# Shaping a minibinder against a Streptomyces polyketide synthase

We start with a helical minibinder of 68 residues, resting against a patch of helix and loop on a polyketide synthase from an unclassified Streptomyces. The structures and outcomes we discuss are all computed predictions, and real binding may differ.

The target, possibly a single domain of the enzyme: MSSNIHPHSQEGLEAWLAEQIATHVGVPSGQILPDVDFADHGLESVSAFVLCGDIETYLDLAIEPTAAWDHPTVRALAQYLRGQLDLRDGPELSGLGSAKDHGGAGS

The starting binder: NNFKLSPRFKSWIRKLPEKEIEELLEEAEKKIKELEKEDPESELKQEFIELRKELEKALKEIRDAKNQ

Folding the sequences together gives this model.
């Protein structure tokens, strides 16, 4: 049920990214598949730069400017962003893990 | 939202080869012209305008350095 998805969960980030990419390429967000390269959806390099800037604004999170090339699918980029949020704030998953003394998960 | 390029992004743009900056600038100009015709009040257009500004600045700096 999408109404129960937290905005910064893996699923929430995937949904948000799909919406942004869909706007750039001019298709409904349901056409953006999570395991398909952005380039295969028609995302241009200049649009990938704008996307990275929007991500920093949306999450208030410093990311590598190359993030969309390094992680070129909705699922991979959302995974990267989830990991960056964990490094900044600590694990976000429901039922937090017990490894808090370790200084973050090495997954 | 407010689209802004962080100092990290601006710094990264300045490290790009001149040819890559020129290619990105050409792409940004094209997107701005398309959005100007199709949706001139587009927030997306404004985001490409901000990127164009930073690309133009980076290109000017590279060219000014070569003219010294």
């Amino acid at each position: 049920m999408s109404s129960n998805i937290h905005p910064h969960s893996q699923e929430g980030l995937e949904a948000w990214l799909a919406e942004q990419i869909a706007t750039h390429v001019g298709v409904p967000s349901g056409q953006i598949l999570p395991d398909v390269d952005f380039a295969d959806h028609g995302l241009e390099s200049v649009s990938a730069f704008v996307l990275c800037g929007d991500i920093e604004t949306y999450l208030d999170l410093a990311i590598e400017p190359t993030a969309a090339w390094d992680h070129p699918t909705v699922r991979a980029l959302a995974q990267y962003l989830r990991g960056q949020l964990d490094l900044r704030d600590g694990p976000e998953l429901s039922g937090l893990g017990s490894a808090k003394d370790h200084g973050g998960a090495g997954s | 939202n407010n689209f802004k390029l962080s100092p990290r992004f601006k710094s990264w743009i300045r490290k790009l080869p001149e040819k890559e900056i020129e290619e990105l600038l050409e792409e940004a100009e094209k997107k701005i012209k398309e959005l100007e015709k199709e949706d001139p009040e587009s927030e997306l257009k404004q985001e490409f305008i901000e990127l164009r500004k930073e690309l133009e600045k980076a290109l000017k700096e590279i060219r000014d350095a070569k003219n010294q």

The binder's first helix lays F9 and W12 against target F49 and P65. Its second brings L24 and E27 to target V46, and its third covers target V46 and V50 with F48 and L51. From the binder's opening loop, F3 reaches target V50, G53 and D54. Each mutant is made from, and compared with, the best design so far, which we call the working design.

## A28P and F48T

We begin with A28P and F48T together, and the mutant is far less likely to bind, by the model. It can no longer be placed reliably on the target. Binder A28 only grazes target V46, but proline there may disrupt the second helix, while threonine removes the ring covering target H24, V46, S47 and V50. We cannot separate the two effects, and we keep neither replacement.

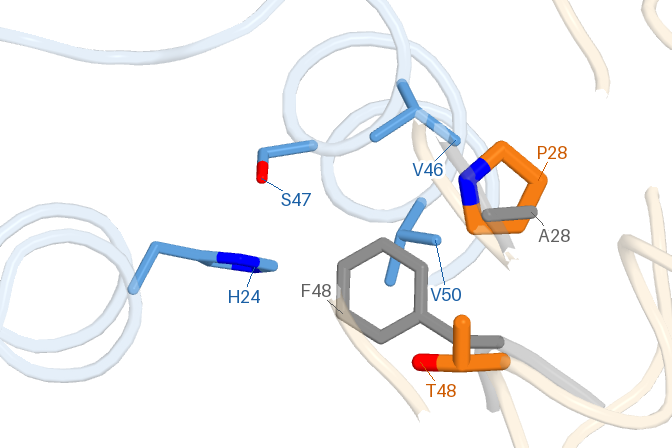
A28P and F48T laid onto the earlier pose near target H24, V46, S47 and V50, with old side chains gray, new ones orange and target residues blue. Here and below, any dashes link polar atoms that lie close in one sampled model; the description keeps to bonds found in a majority of the models.

## W12F

With W12F, the predicted effect is positive. Phenylalanine meets the same target residues as tryptophan: F49, P65 and T66. The contacts alone do not explain the gain, though the smaller ring may fit this surface more comfortably. This mutant becomes the working design.

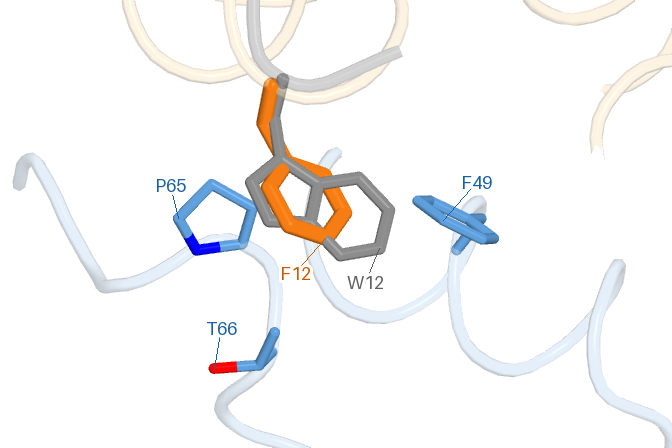
W12F beside target F49, P65 and T66.

## L24V

The L24V mutant is expected to be a weaker binder. Leucine spans target S45, V46 and F49, whereas valine loses S45. Valine is shorter and branches close to the backbone, so it may both fill the space less well and suit the helix less. Leucine stays.

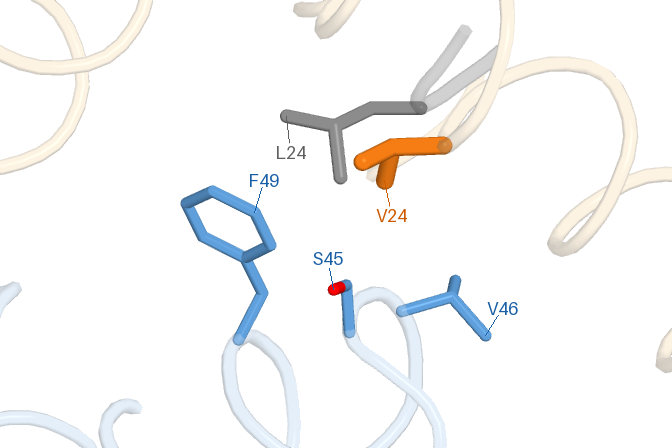
L24V with target S45, V46 and F49.

## F12M

Now take F12M, which the model makes less likely to bind. Methionine holds on to target P65 and picks up E64, but gives up F49 and T66. Elsewhere, binder R8 gains a hydrogen bond to the backbone of target I63, and binder I13 reaches target F49. These additions apparently cannot make up for a flat ring, so we keep phenylalanine.

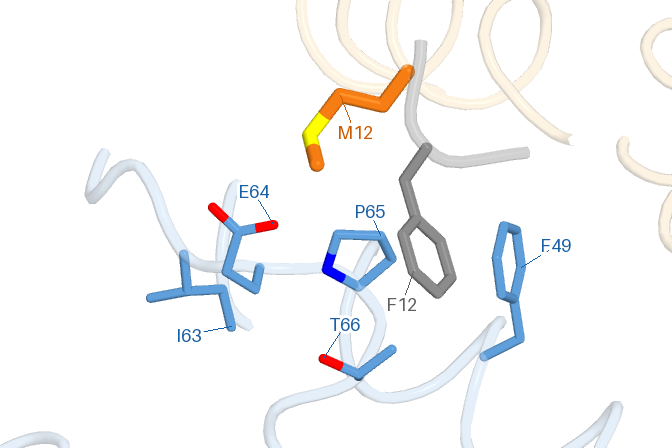
F12M among target F49, I63, E64, P65 and T66.

## F12V and F48T

Combining F12V with F48T has a negative predicted effect. Binder V12 retains only target P65, and binder T48 just brushes target V50. Both aromatic footprints shrink, which probably outweighs a new hydrogen bond from binder E27 to the backbone of target S45. Either replacement could be responsible, and both are dropped.

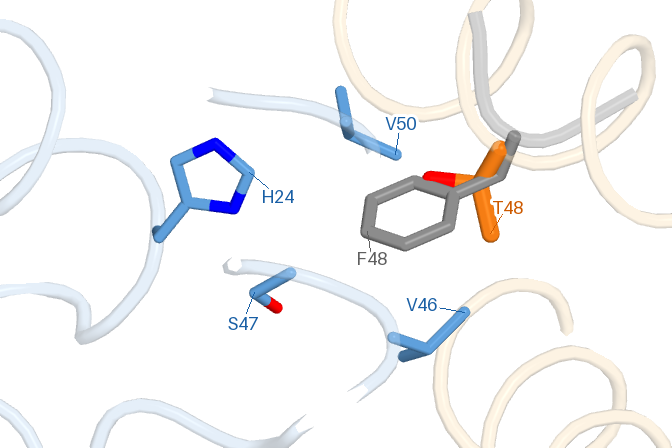
F48T near target H24, V46, S47 and V50.

## E47I

For E47I, the model expects a weaker binder. Binder E47 leans on target V50 with its negative charge close to target D54. Isoleucine removes that repulsion and keeps V50, but other contacts shift. The first helix gains some, while binder L24 loses target F49 and binder L51 loses target V50. Those central losses may be the cost. We stay with glutamate.

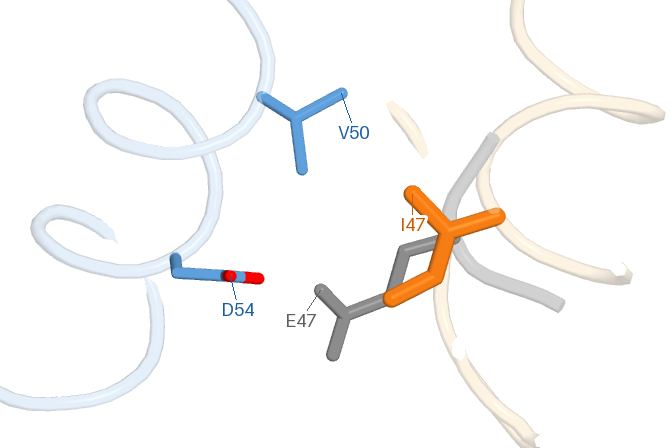
E47I beside target V50 and D54.

## L5K

The predicted effect of L5K is negative. Leucine in this loop only skims target G53, and lysine finds no lasting partner. Binder L51 also loses target V50, so the leucine may help indirectly by holding the binder in shape. The working design is unchanged.

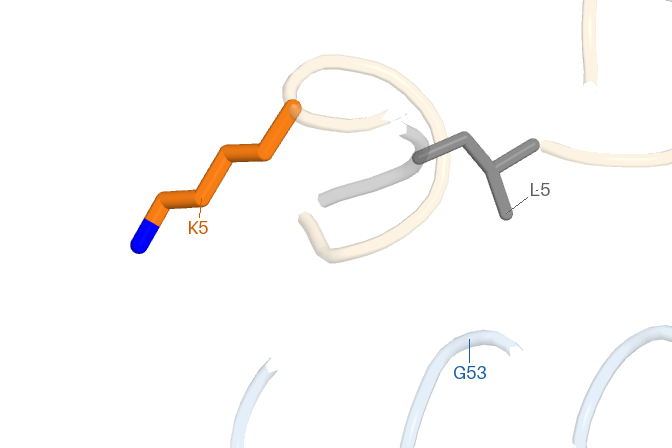
L5K near target G53.

## L24M

L24M leaves the design about as likely to bind, by the model. Methionine keeps target V46 and F49 and loses S45, while binder F9 and I13 gain target G53 and F49, respectively. Notice that valine loses S45 too, yet fares worse. Side-chain length or helix preference may therefore matter more than that contact. We retain leucine.

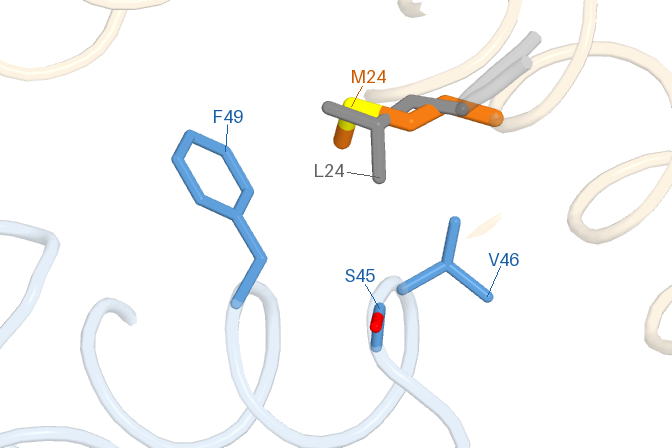
L24M against target S45, V46 and F49.

## N2L

With N2L, the predicted effect is neutral. Both asparagine and leucine make only glancing contact with target T57, so the added hydrophobic surface probably has little to cover. Binder F3 loses target V50 at no evident cost. The replacement is not carried forward.

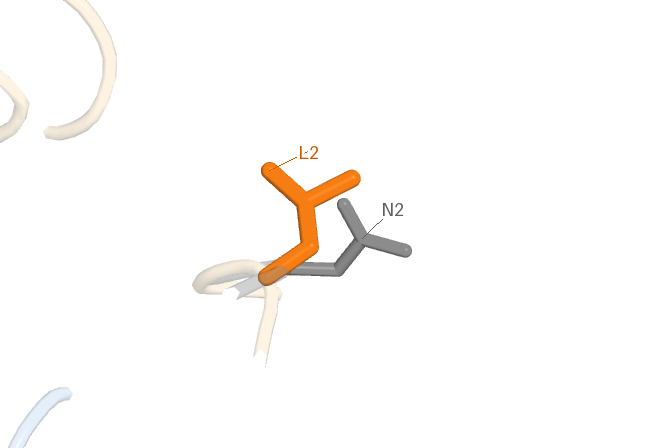
N2L, with no target residue close enough to be drawn.

## F3I

Next door, F3I is expected to weaken binding. Isoleucine still meets target V50 and G53 but no longer extends to D54. Although binder F9 gains target G53, the broad ring at position 3 seems to cover this stretch of target helix better. Phenylalanine stays.

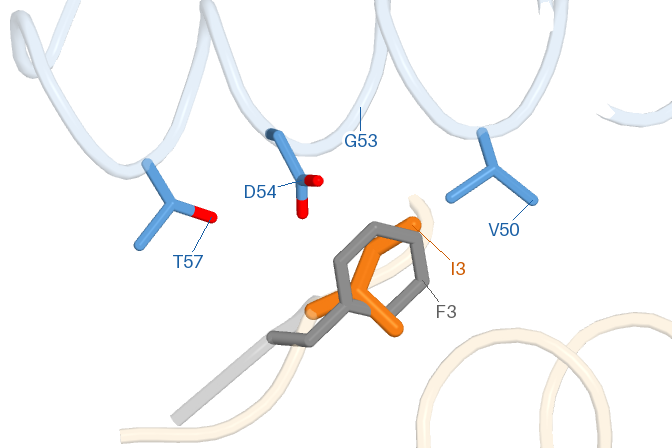
F3I alongside target V50, G53, D54 and T57.

## F9L and F48Y

The mutant carrying F9L and F48Y is more likely to bind, by the model. Binder L9 keeps target F49, C52 and P65, and binder I13 gains target F49. Tyrosine preserves the old ring's contacts with target H24, V46, S47 and V50, and adds hydrogen bonds to H24 and S47.

A ring tipped with a hydroxyl plausibly suits this spot, where valines lie beside polar side chains. Still, neither replacement is tested alone, so the credit belongs to the pair. Both enter the working design.

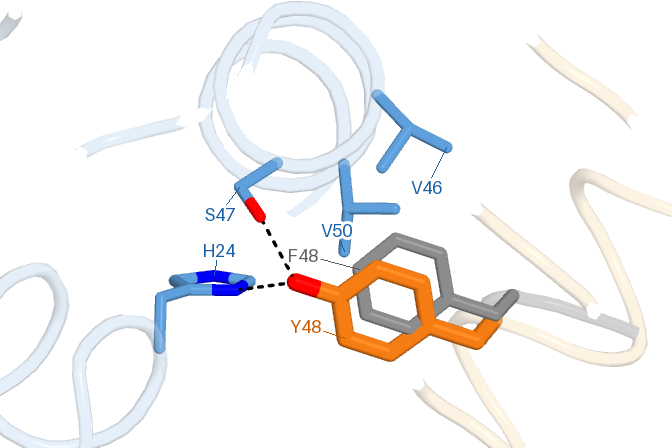
F48Y with target H24, V46, S47 and V50.

## E27F

E27F has a strongly negative predicted effect. Binder E27 sits near the like charge of target E44, but it also hydrogen-bonds to the backbone of target V46. Phenylalanine still touches V46 and cannot form that bond. We can infer that the bond is worth more than relief from the repulsion, and we keep glutamate.

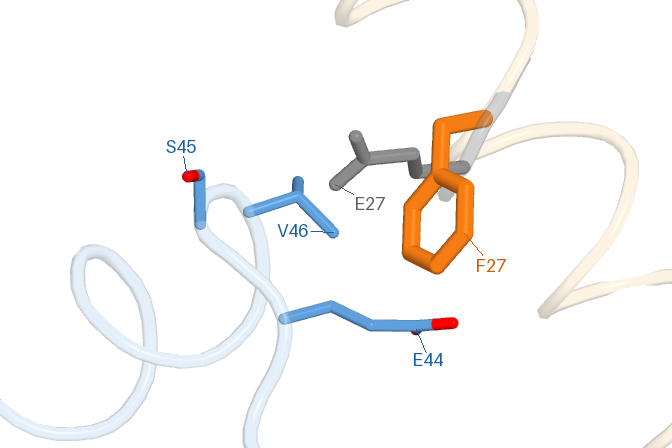
E27F beside target E44, S45 and V46.

## L51M

The L51M mutant is expected to be a stronger binder. Leucine touches target V46, F49 and V50, and methionine only F49 and V50. Meanwhile, binder E27 gains a hydrogen bond to the backbone of target S45, and binder I13 leaves target F49. Perhaps the flexible methionine lets the neighboring helix settle more favorably. We carry it into the working design.

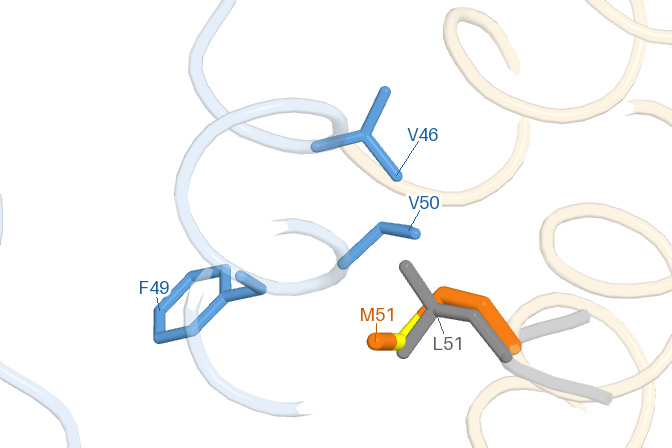
L51M against target V46, F49 and V50.

## L24Y and M51P

Put L24Y and M51P together, and the model expects a much weaker binder. Tyrosine leaves leucine's partners, target S45, V46 and F49, for W69. Proline keeps target V50 but loses F49, which binder L5 and I13 now touch. An oversized ring, a distorted third helix or both could be at fault. We adopt neither.

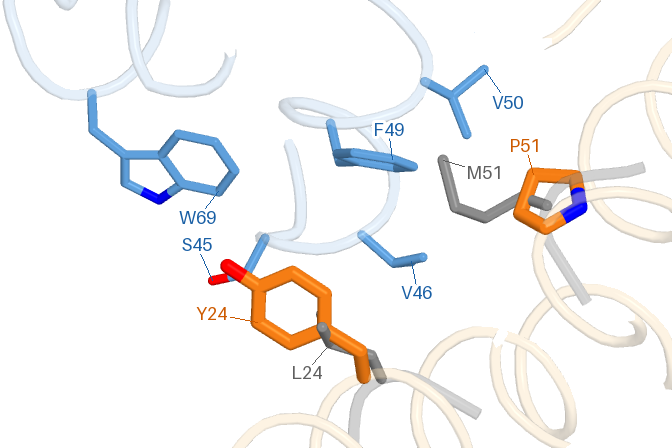
L24Y and M51P with target S45, V46, F49, V50 and W69.

## K4P

Back in the loop, K4P makes binding less likely, by the model. The backbone of binder K4 hydrogen-bonds to target T57, which proline merely grazes. Binder F3 also loses target V50, G53 and D54. Proline lacks an amide hydrogen and restricts the backbone, so it may draw the loop out of position. Lysine remains.

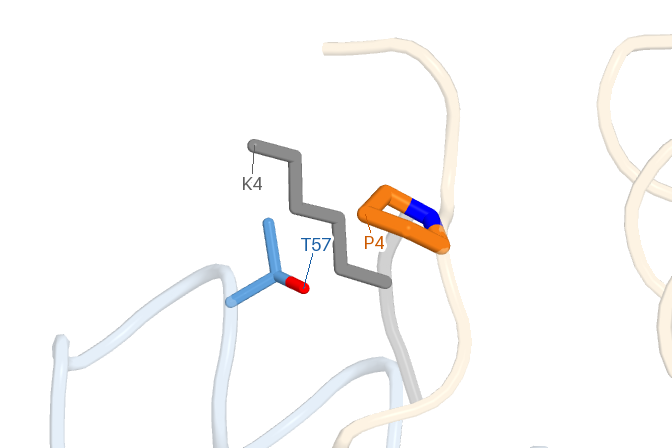
K4P near target T57.

## K4L and E27Y

For K4L with E27Y, the predicted effect is large and negative. The model finds no dependable placement, so we have no new contacts to read. In the working design, binder K4 bonds to target T57, and binder E27 to the backbone of target S45 and V46. The E27F result makes the tyrosine a suspect, though K4L may contribute. Both are set aside.

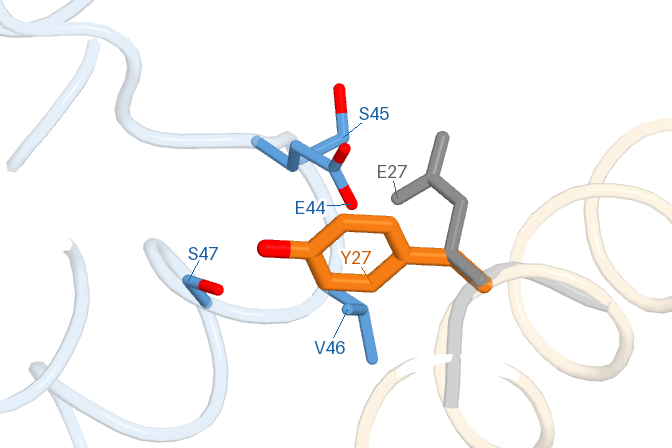
E27Y laid onto the earlier pose beside target E44, S45, V46 and S47.

## K4N and E47D

The mutant with K4N and E47D is expected to bind more weakly. Binder N4 loses the backbone hydrogen bond to target T57. The shorter binder D47 loses target V50 while staying close to the negative charge of target D54. Either loss could explain the outcome, and the working design stands.

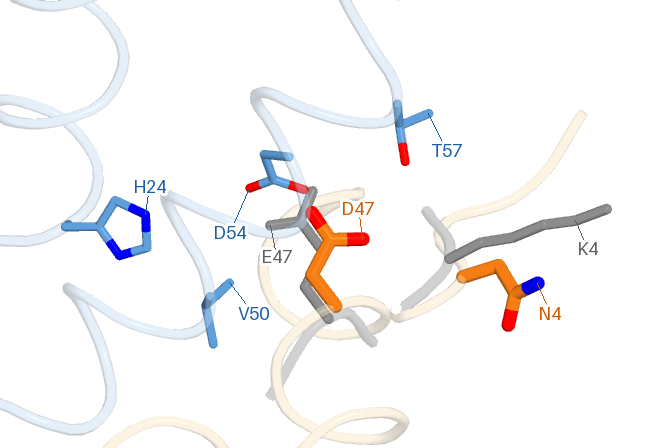
K4N and E47D with target H24, V50, D54 and T57.

## The final design

The best design overall carries W12F, F9L, F48Y and L51M. By the model, it is far more likely to bind than the starting design, and its interface is predicted with confidence.

Its sequence: NNFKLSPRLKSFIRKLPEKEIEELLEEAEKKIKELEKEDPESELKQEYIEMRKELEKALKEIRDAKNQ

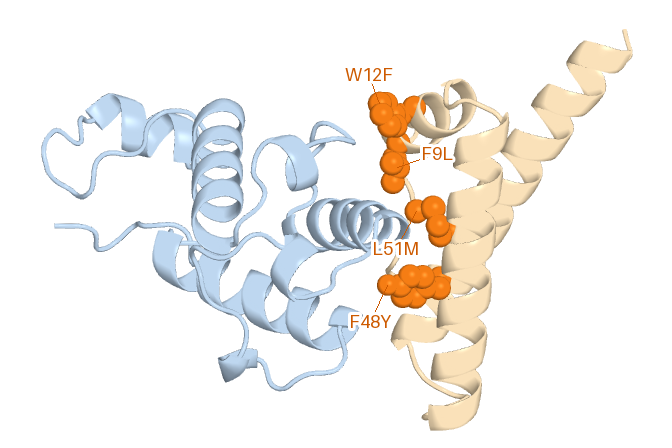
The whole final complex, with the target pale blue, the binder pale orange and the side chains from F9L, W12F, F48Y and L51M as orange spheres.

## What this target wants from a binder

The predictions favor well-fitted hydrophobic cover over target V46, F49, V50 and P65. On the binder, that means phenylalanine at 3 and 12, leucine or methionine at 24, and methionine at 51. Leucine at 9 and tyrosine at 48 are favored as a pair, with the tyrosine hydrogen-bonding to target H24 and S47.

Around that center, they favor polar anchors: binder E27 against the backbone of target S45 and V46, and the backbone of binder K4 against target T57. Binder S6 also hydrogen-bonds to target E56, and binder R8 forms a salt bridge with target E64, though neither position is varied here.

As for what to avoid, the predictions argue against trading the binder's interface rings for smaller nonaromatic side chains, putting a ring at 27 or placing lysine at 5. Every mutant that adds a proline fares worse, although only K4P isolates one. And be careful with apparent charge clashes: binder E27 and E47 both sit near acidic target residues, yet the model prefers each to every alternative tried.